Side-chain substitutions in a nanobody modelled against an integron gene cassette protein

The target was an integron gene cassette protein from Pseudomonadota, or possibly one domain of it, with the sequence: MQVSVLVILFRGRERITIHDDSIKAWSELVQFVDASWSDSHATAQICPPTAEEERIQLFFSETGASYILGEADISALAARVLPMKD

The starting binder was a nanobody (VHH) of 124 residues: QVQLQESGGGLVQAGGSLRLSCAASGRFIIIVIMGWFRQAPGKEREFVAAVTRFEGTTYYADSVKGRFTISRDNAKNTVFLQMNSLKPEDTAVYYCAGAQKLTPKLTEEDVDYWGKGTQVTVSS

A model of the two together, with the target as the first chain:
Amino acid sequence: MQVSVLVILFRGRERITIHDDSIKAWSELVQFVDASWSDSHATAQICPPTAEEERIQLFFSETGASYILGEADISALAARVLPMKD
Amino acid sequence: QVQLQESGGGLVQAGGSLRLSCAASGRFIIIVIMGWFRQAPGKEREFVAAVTRFEGTTYYADSVKGRFTISRDNAKNTVFLQMNSLKPEDTAVYYCAGAQKLTPKLTEEDVDYWGKGTQVTVSS
């Protein structure tokens, strides 16, 4: 069982989220940027670019925040939590 | 860490074609932009092409536009460089490069991971 992990460092705090796949992790990253745009002095006065990649790039370059996307195999953990179904 | 492995280099006559592949493997990190640099003997390494993982945006050096095409297979963590209409000045070691954060153009300073390189030689 493969999952995608998103780590965001923003305002000195780590935000870690786990997703079914990399598309969903990317979507969460876009949502984080959009939700944070108005609250950041660095970006509040800038019109957000329409393209997702440009918006993410601009937000992180202007705010000094960072992110990493990763993948993990959680099969061993899932077997402990998800009982076997018929 | 992440390892990048190039393949597809070789010797070809001018006007010919080659297809380079680069597969990413190893650790945990998703590479969000991958591409190619090249270094000819006695010259500095230069950018060739890059493609982003999620939106698939492509970037090309002016010297290769119209002749080279970069593409990706995200399921295999692989990028390809189709090189057509090859010229002797395309002769170089081609390096796969990747970064864990987006940039509008992949500059050498932004590269987090390098391949070992594959030789492309274009004879007259």
């Amino acid at each position: 069982m493969q999952v995608s992990v998103l780590v965001i460092l923003f305002r000195g705090r780590e935000r870690i989220t786990i997703h079914d796949d990399s598309i969903k992790a990317w979507s969460e990253l876009v949502q984080f940027v959009d939700a944070s745009w108005s609250d950041s002095h660095a970006t509040a006065q800038i019109c957000p670019p329409t393209a997702e990649e440009e918006r993410i790039q601009l937000f992180f370059s202007e705010t000094g925040a960072s992110y990493i996307l990763g993948e993990a195999d959680i099969s061993a953990l899932a077997a402990r939590v998800l009982p076997m179904k018929d | 860490q992440v390892q990048l492995q190039e393949s597809g280099g070789g010797l070809v006559q001018a006007g010919g074609s080659l297809r380079l592949s680069c597969a990413a493997s190893g650790r945990f990190i998703i590479i969000v932009i991958m591409g190619w640099f090249r270094q000819a003997p006695g010259k500095e390494r230069e950018f060739v092409a890059a493609v982003t993982r999620f939106e698939g945006t492509t970037y090309y050096a002016d010297s290769v536009k119209g002749r080279f095409t970069i593409s990706r297979d995200n399921a295999k963590n692989t990028v390809f460089l189709q090189m057509n209409s090859l010229k002797p000045e395309d002769t170089a070691v081609y390096y796969c490069a990747g970064a864990q954060k987006l940039t509008p153009k992949l500059t050498e300073e932004d590269v987090d991971y390098w391949g070992k390189g594959t030789q492309v030689t274009v004879s007259s």

Residues are numbered sequentially along each chain, without an antibody numbering scheme. The site combined helical target residues (Ser22, Trp26, Glu52, Glu53, Ile56 and Gln57) with a strand that included Tyr67 to Glu71. In the starting model, the binder's CDR1 loop made backbone hydrogen bonds to this strand, CDR2 reached from the target's Trp26 and Leu69 to its acidic Glu52 and Glu53, and CDR3 lay against Ile56, Gln57 and Tyr67. All structures and outcomes described here were predicted by computation, and none was checked by experiment. Each mutant was built from and compared with the current lead, the best design up to that point.

Pro104Asn, in CDR3, left predicted binding essentially unchanged. The proline had rested against target Gln57, and the asparagine kept that contact while adding a hydrogen bond. Such a bond may gain little when both partners could bond to water instead. The starting design remained the lead.

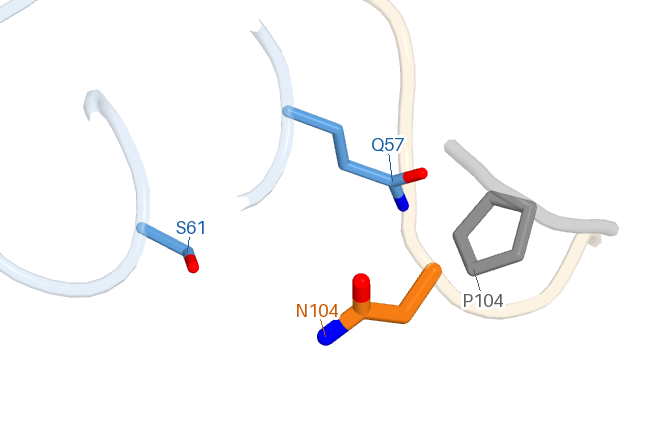
Pro104Asn is shown with the old side chain in gray, the new one in orange, and target Gln57 and Ser61 in blue. In every panel, a dashed line is a polar contact in that particular model; a bond that most other predictions lack is treated as absent in the text.

The CDR1 mutant Ile30Tyr was predicted to bind worse and was set aside. Like the isoleucine, the tyrosine lay along target Leu69, Gly70 and Glu71 and shared a backbone hydrogen bond with Leu69. It also reached Ser22 and hydrogen-bonded to Ser4, so the contacts alone did not explain the decline.

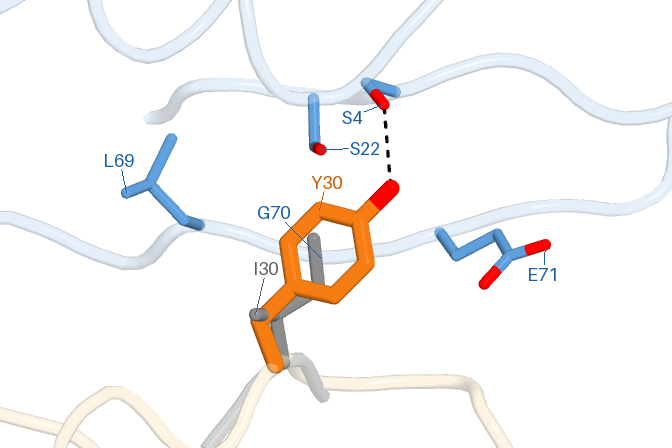
Ile30Tyr is shown with target Ser4, Ser22, Leu69, Gly70 and Glu71.

With Phe54Asn, in CDR2, the modelled interaction became far weaker. The phenyl ring had sat against target Ser22, Trp26 and Leu69, whereas the mutant could not be placed reliably on the target. A small polar amide was probably a poor substitute on this largely hydrophobic patch, and Phe54 was retained.

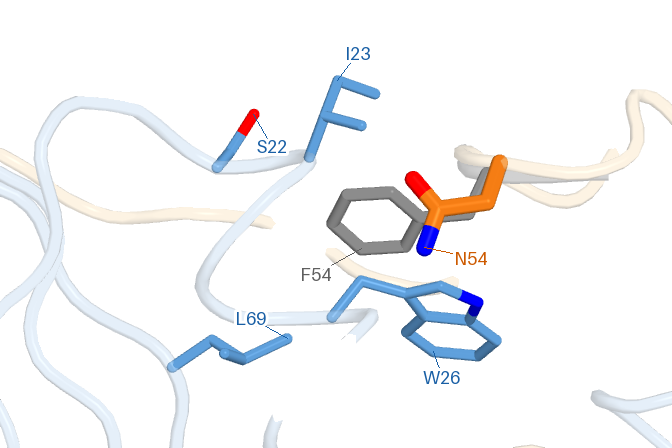
Phe54Asn is laid onto the earlier design's pose, beside target Ser22, Ile23, Trp26 and Leu69.

At the next position, Glu55Lys was predicted to strengthen binding. The binder's glutamate had made hydrogen bonds with target Glu53, but it had also held a negative charge close to both Glu52 and Glu53. The lysine lay against these two residues without those bonds, which suggested that relieving the repulsion was worth more than the bonds lost. This mutant became the current lead.

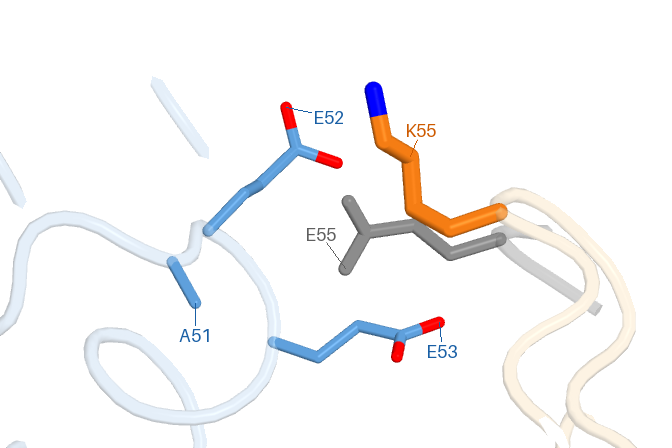
Glu55Lys is shown with target Ala51, Glu52 and Glu53.

On this background, Phe54Tyr weakened the modelled interaction and was not kept. The tyrosine touched the same target residues, Ser22, Trp26 and Leu69, and its hydroxyl found no hydrogen-bond partner on the target. The cost of removing water from an unpaired hydroxyl may have outweighed gains elsewhere, where the backbone of binder Lys55 bonded to target Glu53 and binder Leu102 met target Ile56.

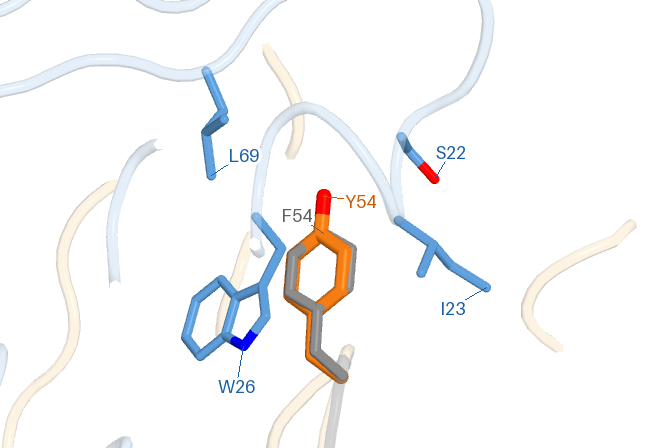
Phe54Tyr is shown with target Ser22, Ile23, Trp26 and Leu69.

The CDR2 mutant Thr52Asn was predicted to bind better. The threonine had hydrogen-bonded to target Glu53, while the asparagine only grazed Trp26 and Glu53, so the local contacts offered no explanation. CDR1, however, changed its hold on the target strand. Binder Phe28 gained contact with Ala72, binder Ile29 formed a backbone hydrogen bond with Glu71, and binder Ile30 met Ile68 while losing its contacts with Leu69 and Gly70, including the backbone bond. The benefit may have come from this rearrangement. The current lead was now Thr52Asn + Glu55Lys.

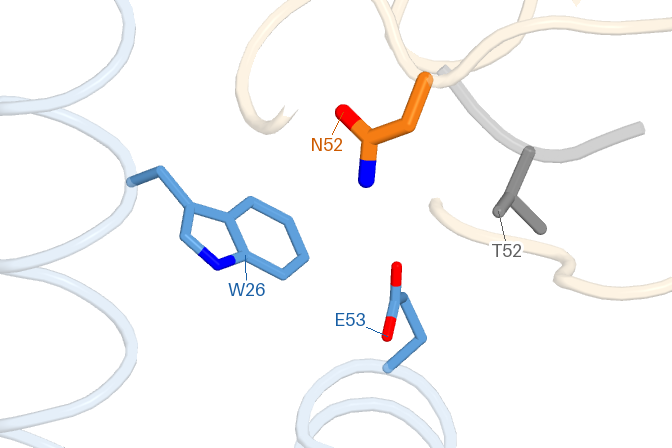
Thr52Asn is shown with target Trp26 and Glu53.

Phe54Gly was predicted to weaken binding greatly. In the current lead, the ring touched target Gly70 and Glu71 as well as Ser22, Trp26 and Leu69. Glycine has no side chain to cover this surface and also makes a loop more flexible. No dependable model of the complex emerged, and the mutation was dropped.

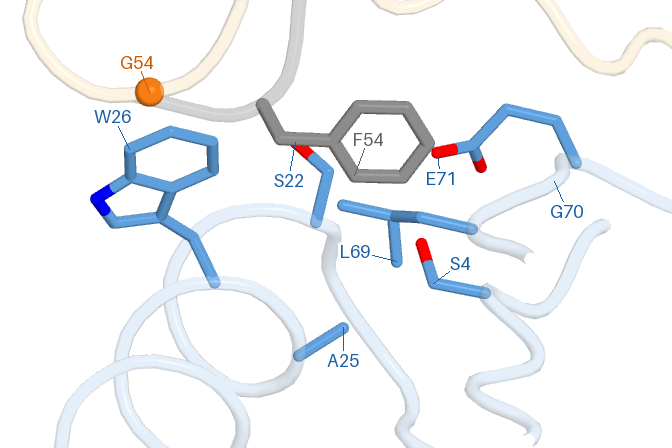
Phe54Gly is shown among target residues including Ser22, Trp26, Leu69, Gly70 and Glu71.

In CDR1, Ile29Phe made the modelled interaction weaker. The backbone hydrogen bond with target Glu71 survived and the new residue added contact with that glutamate, but the binder's framework residue Asn74 lost its backbone hydrogen bond to target Gln2. The bulkier side chain may have disturbed the fit nearby, and the lead kept its isoleucine.

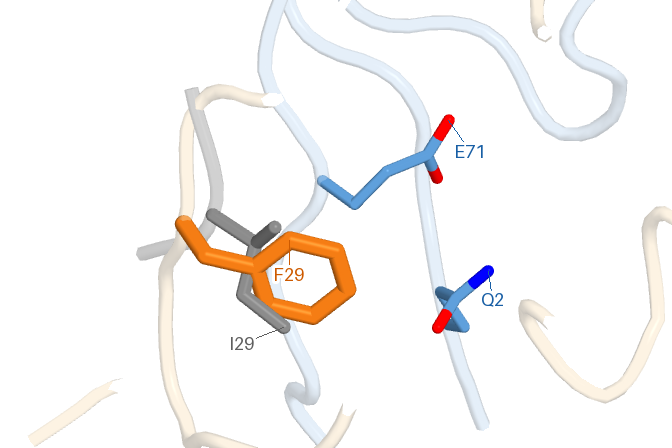
Ile29Phe is shown with target Gln2 and Glu71.

Phe54Tyr was then made on the Thr52Asn + Glu55Lys background, where it was predicted to strengthen binding. The ring still covered target Ser22, Trp26, Leu69 and Glu71, and the tyrosine now hydrogen-bonded to Glu71 and to the backbone of Gly70. The rearrangement that accompanied Thr52Asn had apparently brought partners within reach of the hydroxyl, which would explain why one mutation had opposite effects in two backgrounds. Thr52Asn + Phe54Tyr + Glu55Lys became the current lead.

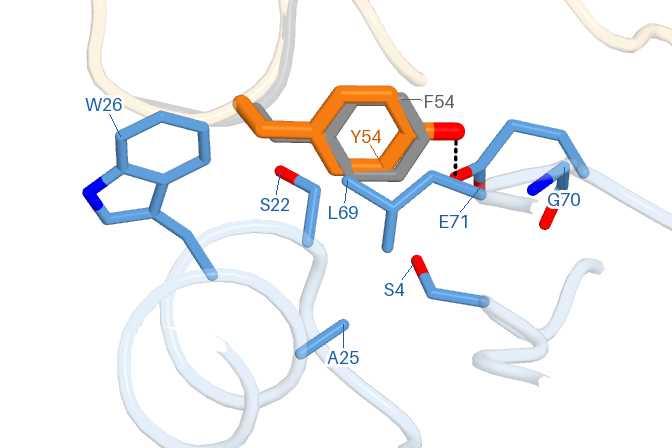
Phe54Tyr is shown among target residues including Ser22, Trp26, Leu69, Gly70 and Glu71.

The Tyr54Glu mutant was predicted to bind far worse, and its position on the target was uncertain. Glutamate removed the ring that had covered target Trp26 and Leu69 and, in the lead's geometry, would have put a negative charge near Glu71. Either effect could have contributed, and the lead was unchanged.

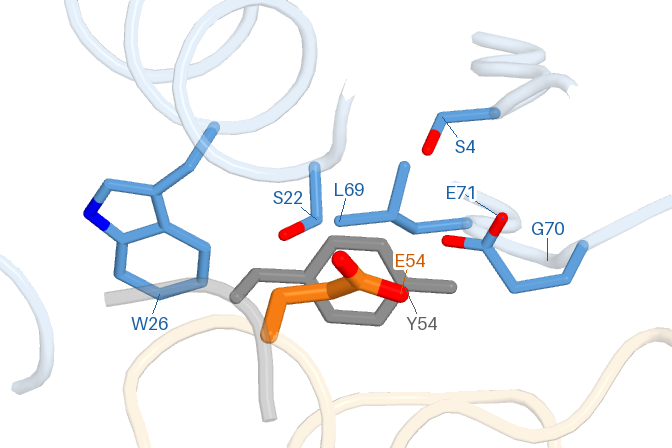
Tyr54Glu is shown with target Ser4, Ser22, Trp26, Leu69, Gly70 and Glu71.

Thr103Val, in CDR3, made no appreciable difference to predicted binding and was not adopted. Both side chains only brushed target Gln57, although the binder's neighbouring Pro104 gained contact with it. Exchanging a hydroxyl for a methyl group seemed to matter little at this edge of the interface.

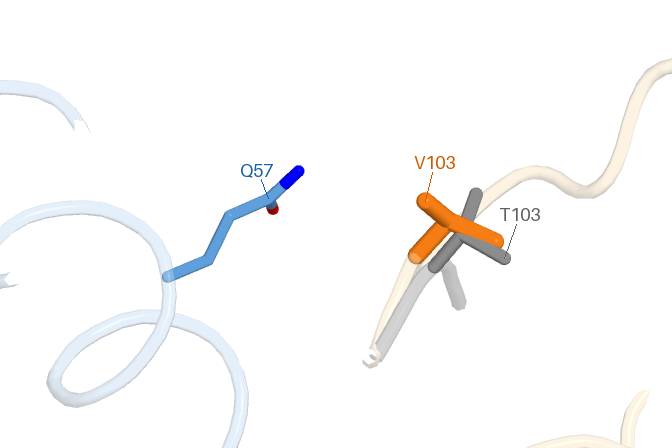
Thr103Val is shown with target Gln57.

After Arg27Lys, in CDR1, the modelled interaction was about as strong as before. Arginine and lysine both made only marginal contact with target Glu71, Ala72 and Asp73, and the exchange preserved the positive charge near this acidic stretch. Arg27 stayed in the lead.

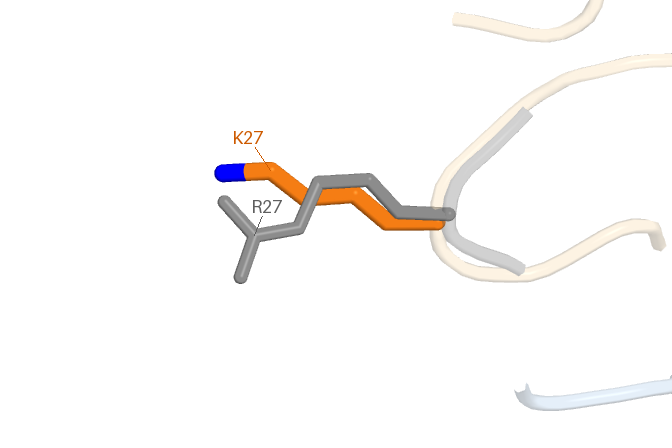
Arg27Lys is shown alone, with no target residue close enough to be drawn.

Tyr54Lys caused a large loss of predicted binding. The lysine touched target Trp26 and Leu69 and formed a salt bridge with Glu71, but it lacked the tyrosine's contact with Ser22 and its bond to Gly70. Elsewhere, binder Arg27 and Leu102 gained backbone hydrogen bonds, while binder Phe28 and Asn74 lost their links to target Ile68 and Gln2, respectively. A flexible chain with a complementary charge apparently could not replace a flat ring, and the mutant was discarded.

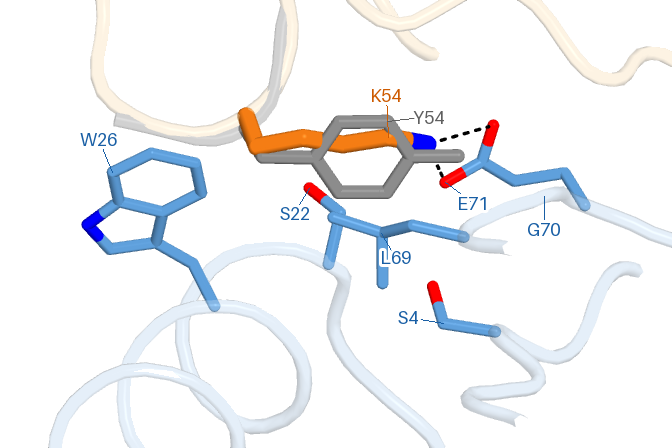
Tyr54Lys is shown with target Ser4, Ser22, Trp26, Leu69, Gly70 and Glu71.

In CDR3, Leu102Glu made the modelled interaction much weaker. The leucine had nestled against target Trp26, Glu53 and Ile56. The glutamate kept the backbone hydrogen bond to target Tyr67 but lost Ile56, and binder Tyr59 and Asn74 lost their hydrogen bonds to target Glu53 and Ser22, respectively. A carboxylate was probably costly in a partly hydrophobic site beside another acid, and Leu102 was retained.

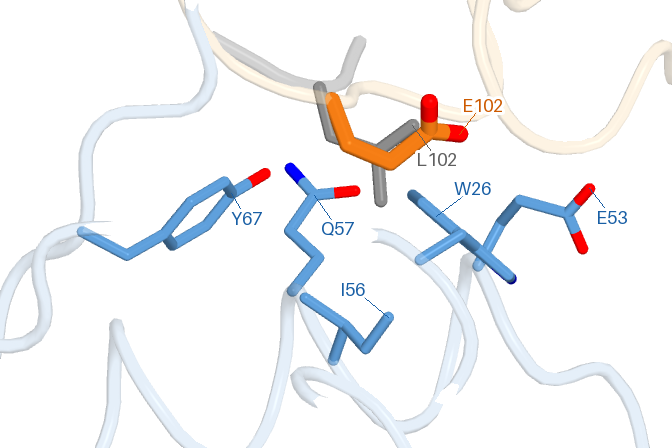
Leu102Glu is shown with target Trp26, Glu53, Ile56, Gln57 and Tyr67.

The Tyr54Ser mutant was predicted to bind far worse and was not carried forward. Serine still touched target Ser22 and Trp26 but no longer reached Leu69, Gly70 or Glu71, and binder Phe28 lost contact with target Val5, Ile68 and Gly70. A hydroxyl thus seemed of little use without the ring that filled the site and carried it to the strand.

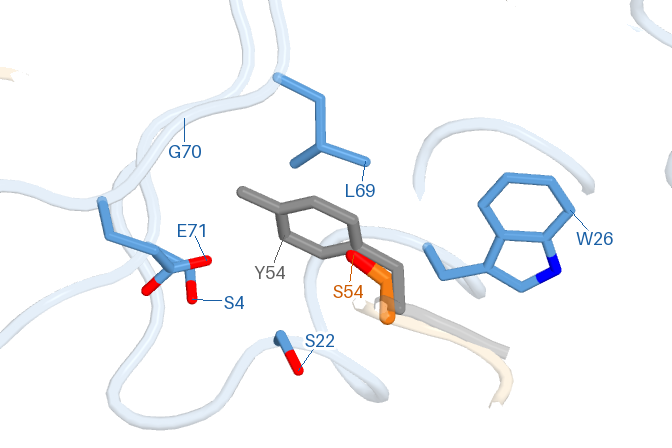
Tyr54Ser is shown with target Ser4, Ser22, Trp26, Leu69, Gly70 and Glu71.

Val32Thr, in CDR1, was predicted to weaken binding. The valine had pressed against target Leu69, which the similarly shaped but more polar threonine scarcely touched, and binder Phe28 lost contact with target Ile68. Binder Lys55 gained a salt bridge with target Glu53 and binder Pro104 met Gln57, but these gains apparently did not offset the lost hydrophobic contact. The lead kept Val32.

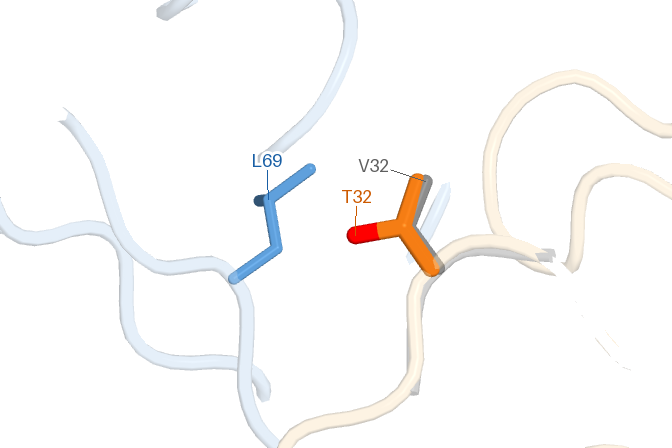
Val32Thr is shown with target Leu69.

With Arg53Ser, in CDR2, predicted binding fell sharply, and no trustworthy arrangement of the complex was obtained. The arginine had made only glancing contact with target Ser22 and Glu71, too little to explain so large an effect. It may have supported the loop or supplied longer-range attraction to the acidic site. The mutation was rejected.

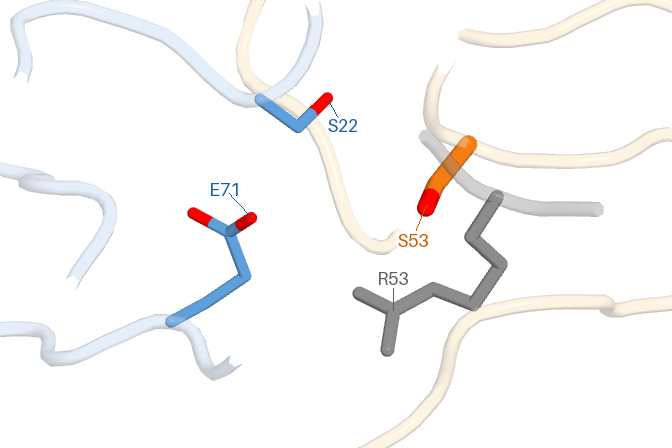
Arg53Ser is shown with target Ser22 and Glu71.

The best design overall was Thr52Asn + Phe54Tyr + Glu55Lys, which had a confidently modelled interface and was predicted to bind far better than the starting nanobody. Its sequence was: QVQLQESGGGLVQAGGSLRLSCAASGRFIIIVIMGWFRQAPGKEREFVAAVNRYKGTTYYADSVKGRFTISRDNAKNTVFLQMNSLKPEDTAVYYCAGAQKLTPKLTEEDVDYWGKGTQVTVSS

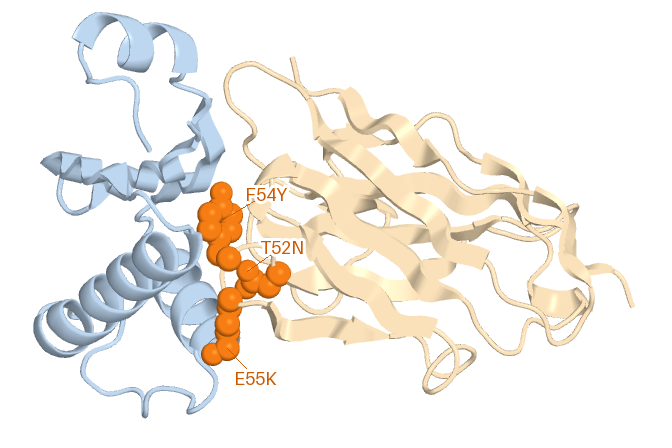
The whole final complex is shown with the target in pale blue, the binder in pale orange, and the side chains that differ from the start as orange spheres.

Taken together, the predictions favored an aromatic ring at binder position 54, lying on target Ser22, Trp26 and Leu69. Every small or charged replacement tried there was heavily penalized, and tyrosine surpassed phenylalanine only when it could also bond to target Gly70 and Glu71. They also favored hydrophobic side chains at binder Leu102, against target Trp26 and Ile56, and at binder Val32, against target Leu69. Along the target strand, the final model relied on contacts from binder Phe28 and Ile30 and a backbone hydrogen bond from Ile29.

Facing target Glu52 and Glu53, the predictions favored lysine at binder position 55, which formed a salt bridge with Glu52 in the final model, while binder Thr57 and Tyr59 hydrogen-bonded to Glu53. Binder Asn52 and Arg53 were preferred despite little direct contact, whereas positions 27, 103 and 104 each tolerated the one substitution tried. The models argued against acidic side chains at binder positions 54, 55 and 102, against added polarity at position 32, and against enlarging Ile29 or Ile30 to the aromatic residues tested, even where these added contacts.